# Nanobody design against an S4 domain-containing protein

The target is an RNA-binding S4 domain-containing protein from Eubacteriales, and the sequence used may be only one domain of it. S4 domains are small folds best known for binding RNA.

Target sequence: MKQQISIDTPFIRLCDLLKYSGAAETGGQAKLVIQSGEVLVNGEVCTMRGKKLYHGDVAAYGGAEYEVCAPSSGSPAPEDPDTAAQPNTPHAGT

The binder is a nanobody, a single antibody domain that contacts its target mainly through three loops, CDR1 to CDR3.

Starting binder sequence: QVQLQESGGGLVQAGGSLRVSCAASGRIDSSYAMAWFRQAPGKEREFLAAMVKRGIRVYGDSVRGRFTISRDYAKNSVDLQLDGLRPEDTAVYYCAAWRISRGRNIESAVEYWGQGTQVTVSS

Residues are numbered sequentially along each chain, not by an antibody scheme. All structures and outcomes here were computed, not measured, and the predicted effects on binding may be mistaken.

In the starting model, CDR2 ran along the target's K2–I7 strand and the D8 loop. The binder's R57, Y59 and G55 made backbone-to-backbone hydrogen bonds with the target's S6, Q4 and D8. V58 packed against I5, while V52, K53 and I56 gathered around Y20 on a target helix, with I56 also touching I7. From CDR3, I100 reached Y20 and R104 paired with the acidic E25. In the framework, R64 formed a salt bridge with E67, although the like-charged K2 was close by.

Each candidate below altered the running best, meaning the best design found up to that point.

## 1. Y59L

This candidate changed Y59, in CDR2, to leucine. It was favored by the calculation and became the running best. Y59 had packed on the target's Q4 and bonded to it through its backbone. L59 kept both contacts and also packed on S6. That wider contact may account for part of the predicted gain, and the backbone bond did not depend on the tyrosine ring.

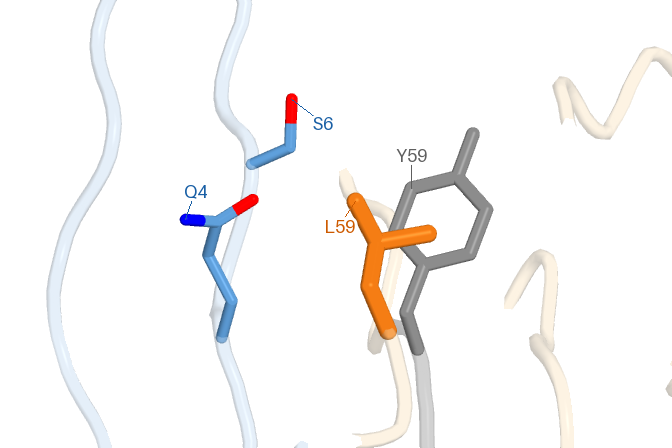
Close-up of Y59L with the old side chain in gray, the new one in orange and target residues Q4 and S6 in blue. Here and below, any dashes link polar atoms that lie close in one sampled model; some don't hold up in repeat predictions, and the text doesn't count them.

## 2. G55T

Here G55, the CDR2 glycine beside D8, became threonine. Predicted binding was weaker, so the running best was kept. The backbone hydrogen bond to D8 survived and T55 even packed on D8, but K53 lost its hydrogen bond to Y20. A likely reason is size: glycine has no side chain, and the added bulk may have disturbed its surroundings.

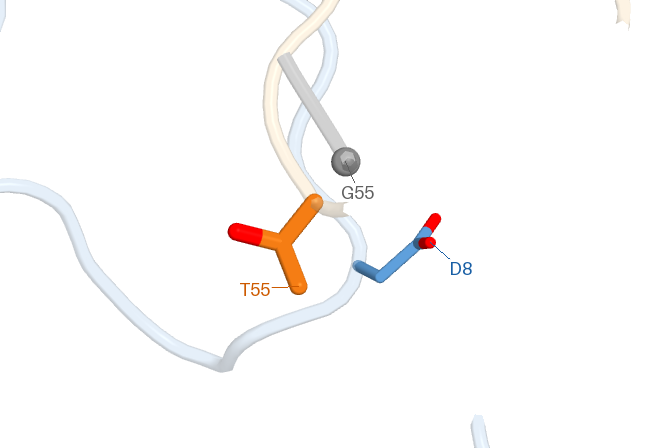
Close-up of G55T beside target residue D8.

## 3. S101D

The change was in CDR3, where S101 became aspartate. The modelled interaction got stronger, and S101D was carried forward. The contacts do not explain this. Both S101 and D101 made only marginal contact with E25, and placing one acid near another would not normally be expected to help.

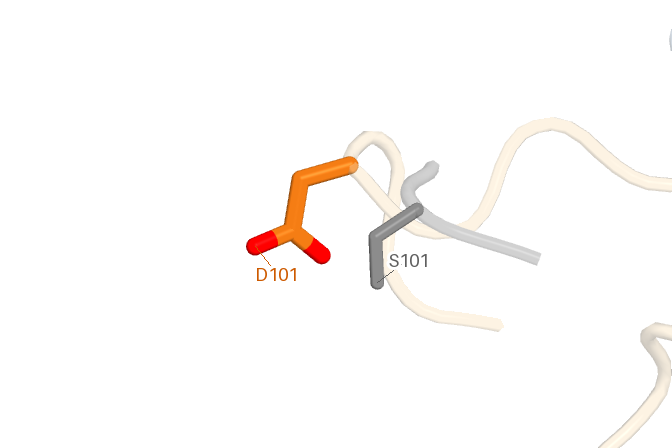
Close-up of S101D, with the old binder laid onto the new pose and no target residue close enough to be drawn.

## 4. I56L/L59Y/N105L

Three changes came together: I56L and L59Y in CDR2, the latter restoring the original tyrosine, and N105L in CDR3. The set was predicted to bind more tightly and became the running best.

The binder shifted on the target. L56 still packed on Y20 but left I7, and Y59 kept the contacts L59 had made with Q4 and S6. N105 had only grazed G22, whereas L105 packed on S21. D61 gained a backbone hydrogen bond with K2, while R57 lost contacts with S6 and I100 lost its packing on Y20. The new hydrophobic contact at 105 may have contributed, but this candidate alone cannot divide the credit.

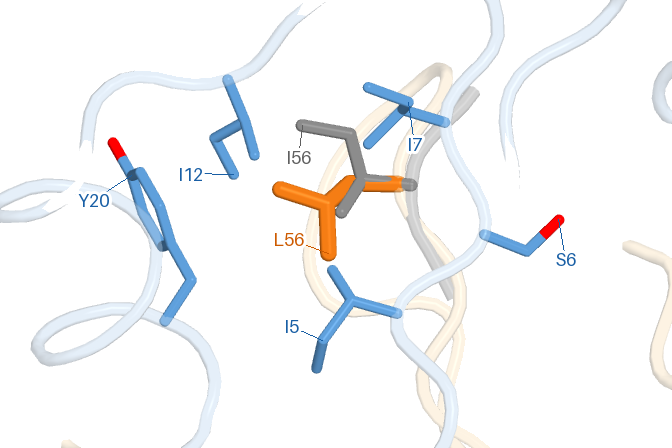
Close-up of I56L from the three-change candidate, with the old binder laid onto the new pose and target residues I5, S6, I7, I12 and Y20 drawn.

## 5. I106S

I106, next to L105 in CDR3, became serine. The calculation favored the change, and it was kept. I106 had made only slight contact with G22, and S106 made no lasting contact with the target at all. The pose also shifted. Perhaps little was lost because a hydrophobic side chain with so little to pack against was contributing little, but the contacts do not show where the predicted gain came from.

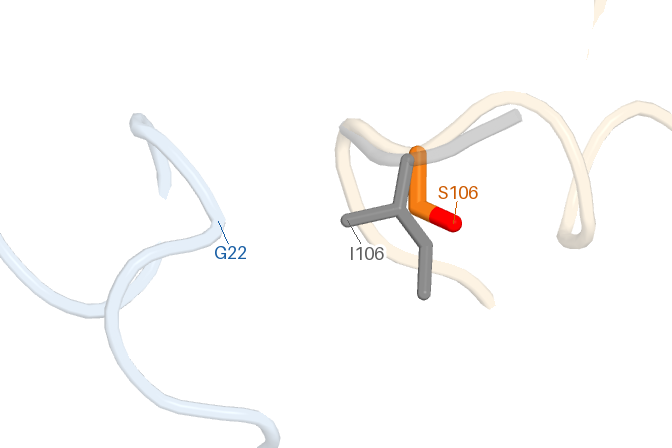
Close-up of I106S near target residue G22.

## 6. L105M

This candidate exchanged L105 for methionine, another hydrophobic residue. It was strongly disfavored by the calculation, and L105 stayed. L105 had packed on S21; M105 only brushed Q3, S21 and G22. L56 also lost its packing on I12, though R104 gained contact with G22. Methionine's longer, more flexible side chain may simply have fitted this spot less well.

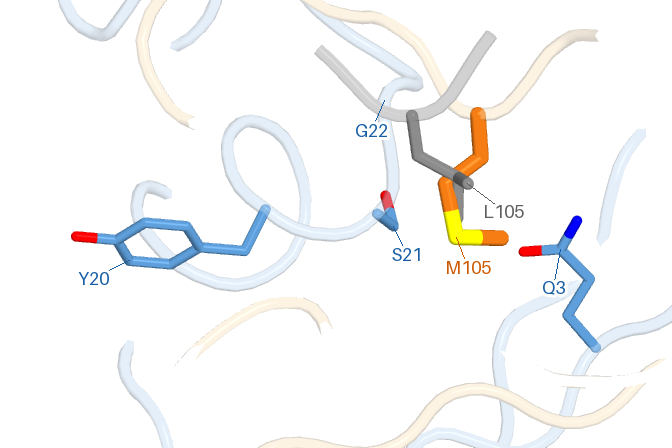
Close-up of L105M with target residues Q3, Y20, S21 and G22.

## 7. V58T

V58, the CDR2 residue packed on I5, became threonine. Predicted binding was far weaker, and the running best did not change. T58 gained hydrogen bonds to Q3 and to the backbone of Q4, but the packing on I5 was gone, as was R104's hydrogen bond to the backbone of G22. Valine and threonine are similar in size, so the likely cost was putting a polar group where a hydrophobic one had met isoleucine.

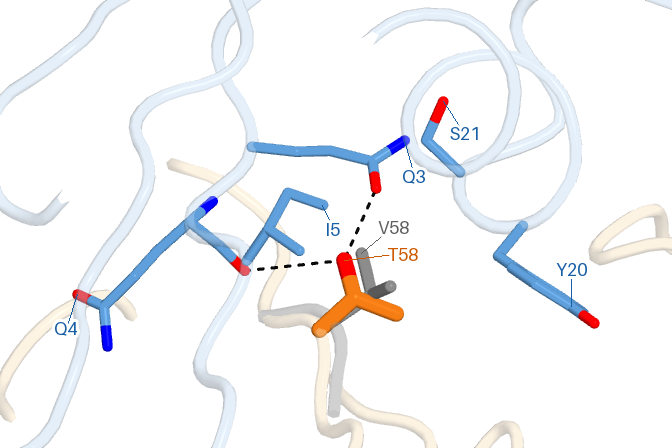
Close-up of V58T with target residues Q3, Q4, I5, Y20 and S21.

## 8. L105I

Position 105 changed again, this time from leucine to isoleucine. The modelled interaction got much weaker, and the change was dropped. I105 still packed on S21. Elsewhere, R57 gained a salt bridge with D80 and Y73 packed on D82, while R104 lost its bond to the backbone of G22. Since the two side chains are equally large and similarly hydrophobic, their different branching may matter here.

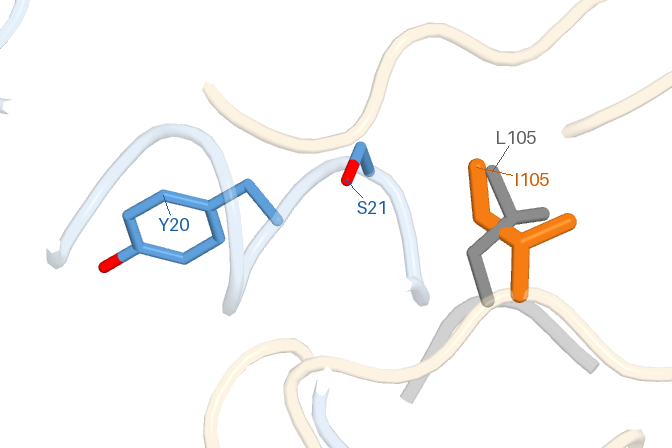
Close-up of L105I, with the old binder laid onto the new pose and target residues Y20 and S21 drawn.

## 9. Y59F

Y59 became phenylalanine, which amounts to removing the tyrosine's hydroxyl group. Predicted binding was essentially unchanged, and Y59 was retained. F59 kept the backbone bond to Q4 and the packing on Q4 and S6, though L56 lost contact with I12. The hydroxyl therefore seems to add little in the model.

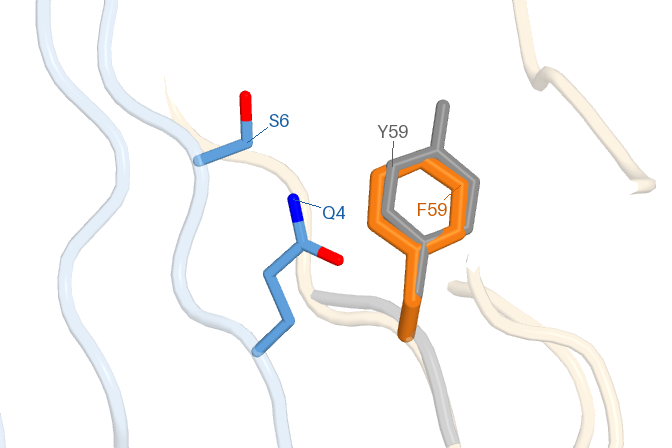
Close-up of Y59F, with the old binder laid onto the new pose and target residues Q4 and S6 drawn.

## 10. I100E

In CDR3, I100 was replaced by glutamate. The candidate was predicted to bind much more weakly and was not carried forward. Both I100 and E100 made only light contact with Y20, but R104 lost its hydrogen bond to the backbone of G22. A plausible reason is that a charged side chain is a poor substitute for a hydrophobic one beside an aromatic ring.

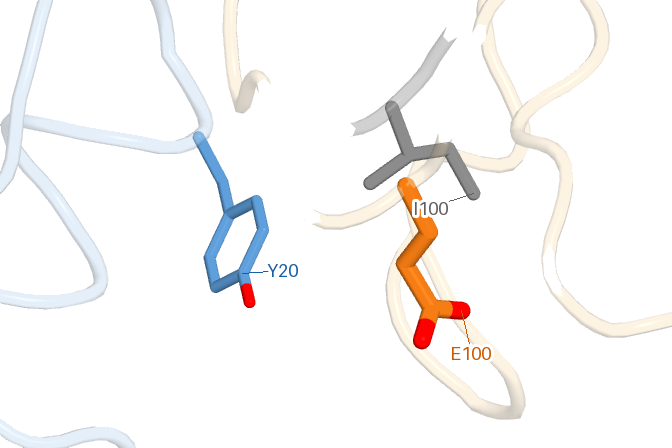
Close-up of I100E beside target residue Y20.

## 11. L105Q

The change here was L105 to glutamine, a polar residue. It was heavily disfavored by the calculation, so leucine remained. Q105 formed a hydrogen bond to the backbone of S21 in place of L105's packing. L56 lost I12, and R104 lost its bond to G22. The new hydrogen bond apparently did not make up for the lost hydrophobic contact.

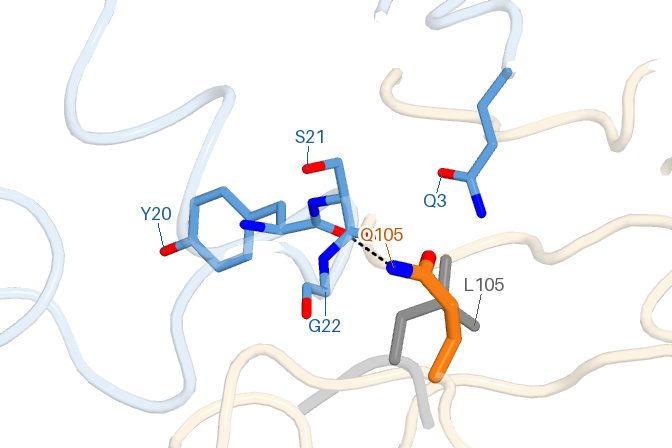
Close-up of L105Q, with the old binder laid onto the new pose and target residues Q3, Y20, S21 and G22 drawn.

## 12. L105N

This candidate returned position 105 to the asparagine of the starting design. Predicted binding was far weaker, and L105 was kept. N105 bonded to the backbone of S21 but no longer packed there, the pose shifted, and the same L56 and R104 contacts were lost as with glutamine. Because only this residue changed, the result suggests that L105 matters in the running best, probably for its hydrophobic character.

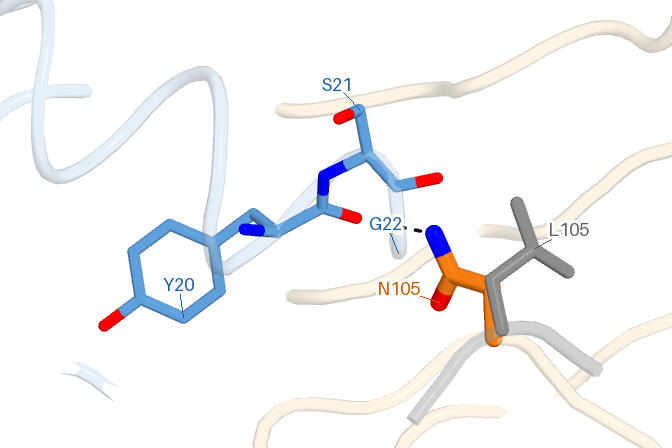
Close-up of L105N with target residues Y20, S21 and G22.

## 13. K53W

K53, a CDR2 lysine lying against Y20, became tryptophan. The modelled interaction got weaker, and K53 stayed. W53 still packed on Y20, so the contacts offer no clear explanation. A large aromatic residue next to a tyrosine might look attractive, but any benefit from it did not outweigh the predicted cost.

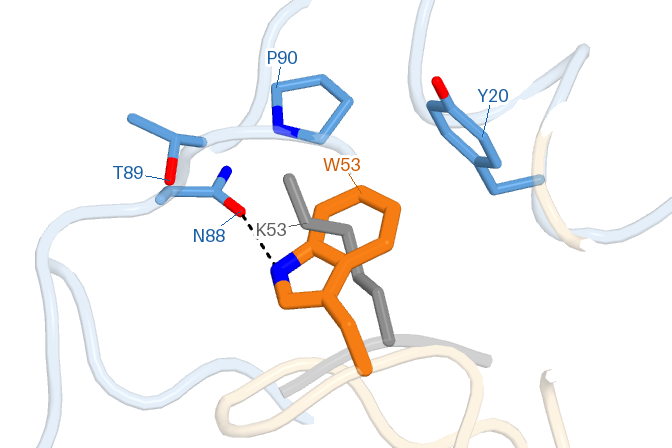
Close-up of K53W, with the old binder laid onto the new pose and target residues Y20, N88, T89 and P90 drawn.

## 14. G55N/L56W/Y59R

Three CDR2 changes were combined: G55N beside D8, L56W over I12 and Y20, and Y59R along Q4 and S6. The set was strongly disfavored by the calculation, and the running best was unchanged. The model did not settle on a reliable way for this candidate to bind, so its new contacts cannot be read. The added bulk may have been too much for this stretch, but no single change can be blamed.

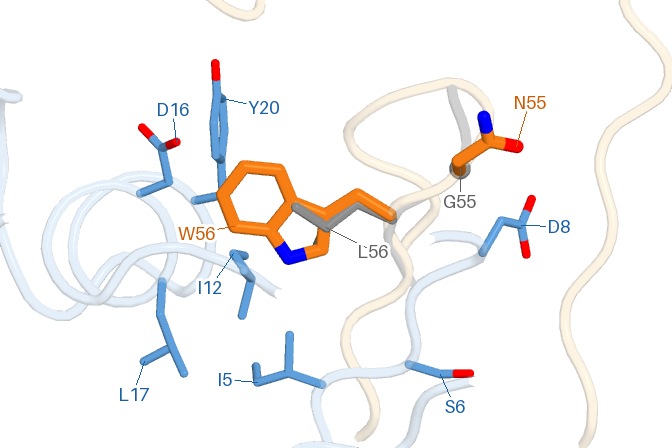
Close-up of L56W and G55N, with the variant laid onto the earlier design's pose and target residues I5, S6, D8, I12, D16, L17 and Y20 drawn.

## 15. I100V

I100 was shortened to valine. The calculation saw no real difference, and I100 was kept. V100 packed on Y20 more firmly than I100 had, and R104 gained contact with G22, yet neither brought a predicted gain. Valine is also hydrophobic, which may be why it was tolerated where glutamate was not.

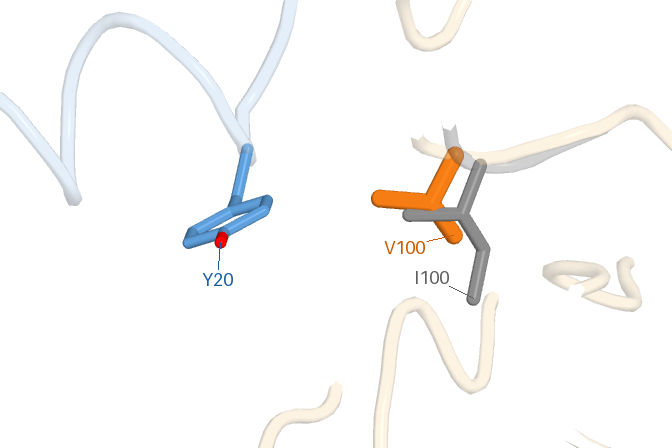
Close-up of I100V beside target residue Y20.

## 16. L56F/R57Y/V58Y

Three neighbors in CDR2 changed together, all to aromatic residues: L56F, R57Y and V58Y. Predicted binding was much weaker, and none was carried forward. In the running best, L56 packed on I12 and Y20, R57 paired with D8 and bonded to S6, and V58 packed on I5. No dependable pose emerged for the candidate. Losing R57's positive charge opposite D8 may have hurt, but the three effects cannot be separated.

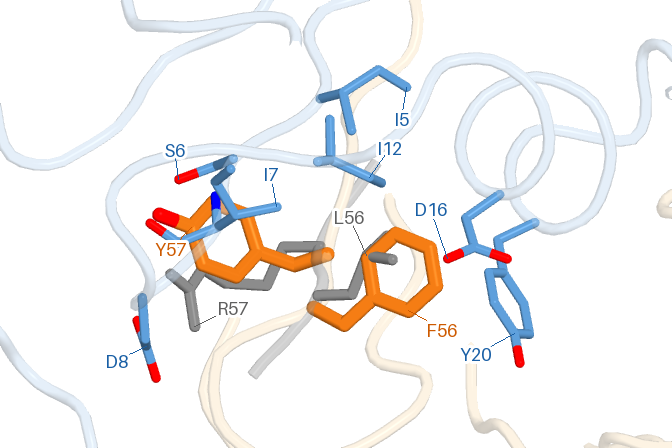
Close-up of R57Y and L56F, with the variant laid onto the earlier design's pose and target residues I5, S6, I7, D8, I12, D16 and Y20 drawn.

## 17. V52Q

V52, at the start of the CDR2 contact, became glutamine. The candidate was predicted to bind far more weakly, and valine stayed. Q52 still packed on Y20 and added a hydrogen bond to its backbone. L56 reached I5 and R104 formed a salt bridge with E25, though R104 lost its bond to G22. Despite these gains, a polar side chain may be a poor fit against the tyrosine.

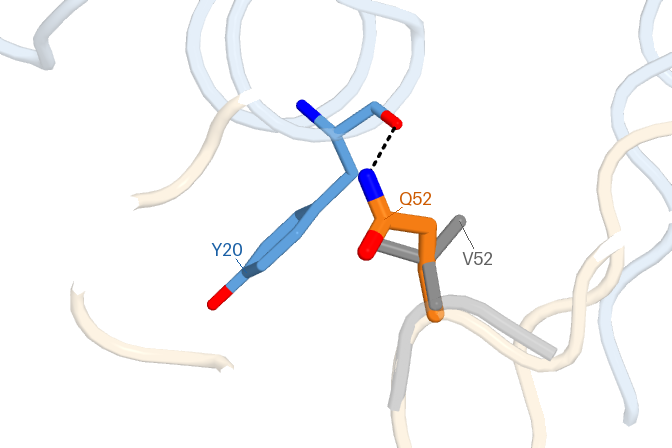
Close-up of V52Q beside target residue Y20.

## 18. K53W/G55V/Y59F

This candidate joined K53W and Y59F, both seen before, with G55V. It was heavily disfavored by the calculation, and the running best stood. Again the model gave no trustworthy pose. Alone, Y59F had been neutral and K53W less costly than this, so suspicion falls on G55V, which adds bulk at the glycine, or on the combination. Neither was isolated.

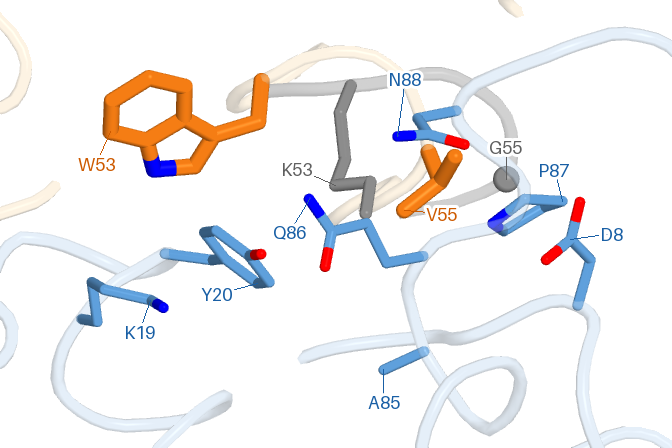
Close-up of G55V and K53W with target residues D8, K19, Y20, A85, Q86, P87 and N88.

## 19. L105P

Finally, L105 became proline. Predicted binding was weaker, and leucine was kept. P105 still packed on S21 and R104 touched G22, but the pose shifted, L56 left I12, and R64 lost its salt bridge with E67. Proline's rigid ring restricts the backbone, which may have contributed.

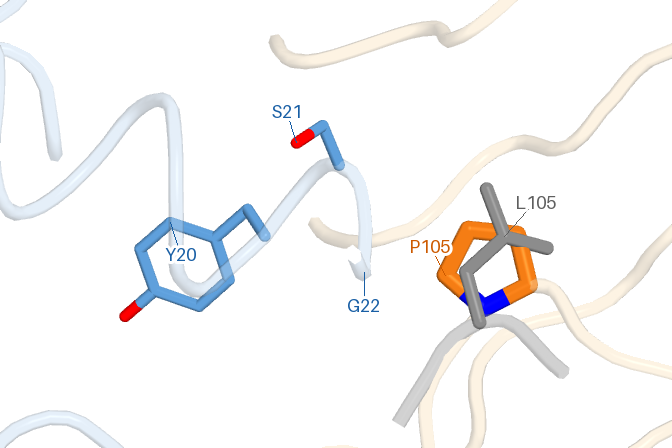
Close-up of L105P, with the old binder laid onto the new pose and target residues Y20, S21 and G22 drawn.

## The best design

The overall best was the design reached with I106S. It differs from the start by I56L, S101D, N105L and I106S, and its predicted binding is far stronger.

Final binder sequence: QVQLQESGGGLVQAGGSLRVSCAASGRIDSSYAMAWFRQAPGKEREFLAAMVKRGLRVYGDSVRGRFTISRDYAKNSVDLQLDGLRPEDTAVYYCAAWRIDRGRLSESAVEYWGQGTQVTVSS

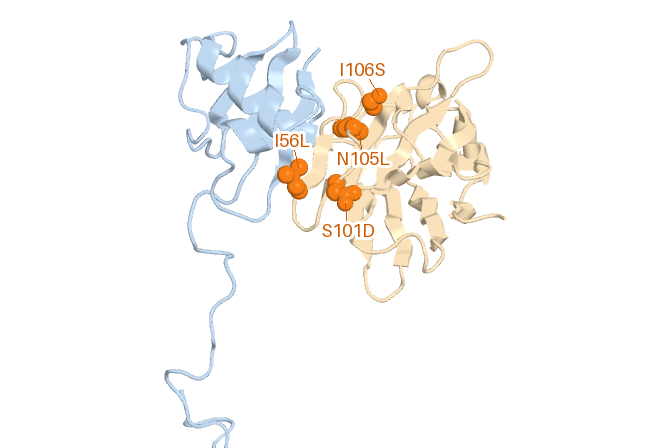
The whole final complex, with the target in pale blue, the binder in pale orange and the side chains that differ from the start as orange spheres.

## What this target wants from a binder

The predictions favor a CDR2 that lies along the K2–I7 strand and D8, with hydrophobic side chains facing I5, I12 and Y20. Valine suits position 58, over I5, and position 52, over Y20; a polar replacement at either was costly even when it gained hydrogen bonds. Leucine at 56 belongs to the best design, but it was never tested alone.

Position 55 is best left as glycine. Threonine weakened predicted binding, and the bulkier asparagine and valine appeared only in poor combinations. Position 59 is more forgiving: its backbone holds Q4, and tyrosine, phenylalanine and leucine all kept that bond. Lysine is preferred to tryptophan at 53.

In CDR3, position 105 is the most exacting. Leucine against S21 was better than methionine, isoleucine, proline, glutamine or asparagine, so both hydrophobicity and shape seem to count. Position 100 accepts isoleucine or valine but not glutamate. The gains from S101D and I106S are worth keeping, though the contacts do not explain them.

Charge pairing completes the interface: R57 with D8, and R64 with E67, while R104 meets E25 and G22. R57 was replaced only within a poor combination, and R64 and R104 were never changed, so keeping them is a sensible default rather than a tested rule. Above all, the predictions advise against trading a snug hydrophobic contact for a new hydrogen bond, or crowding CDR2 with several bulky changes at once.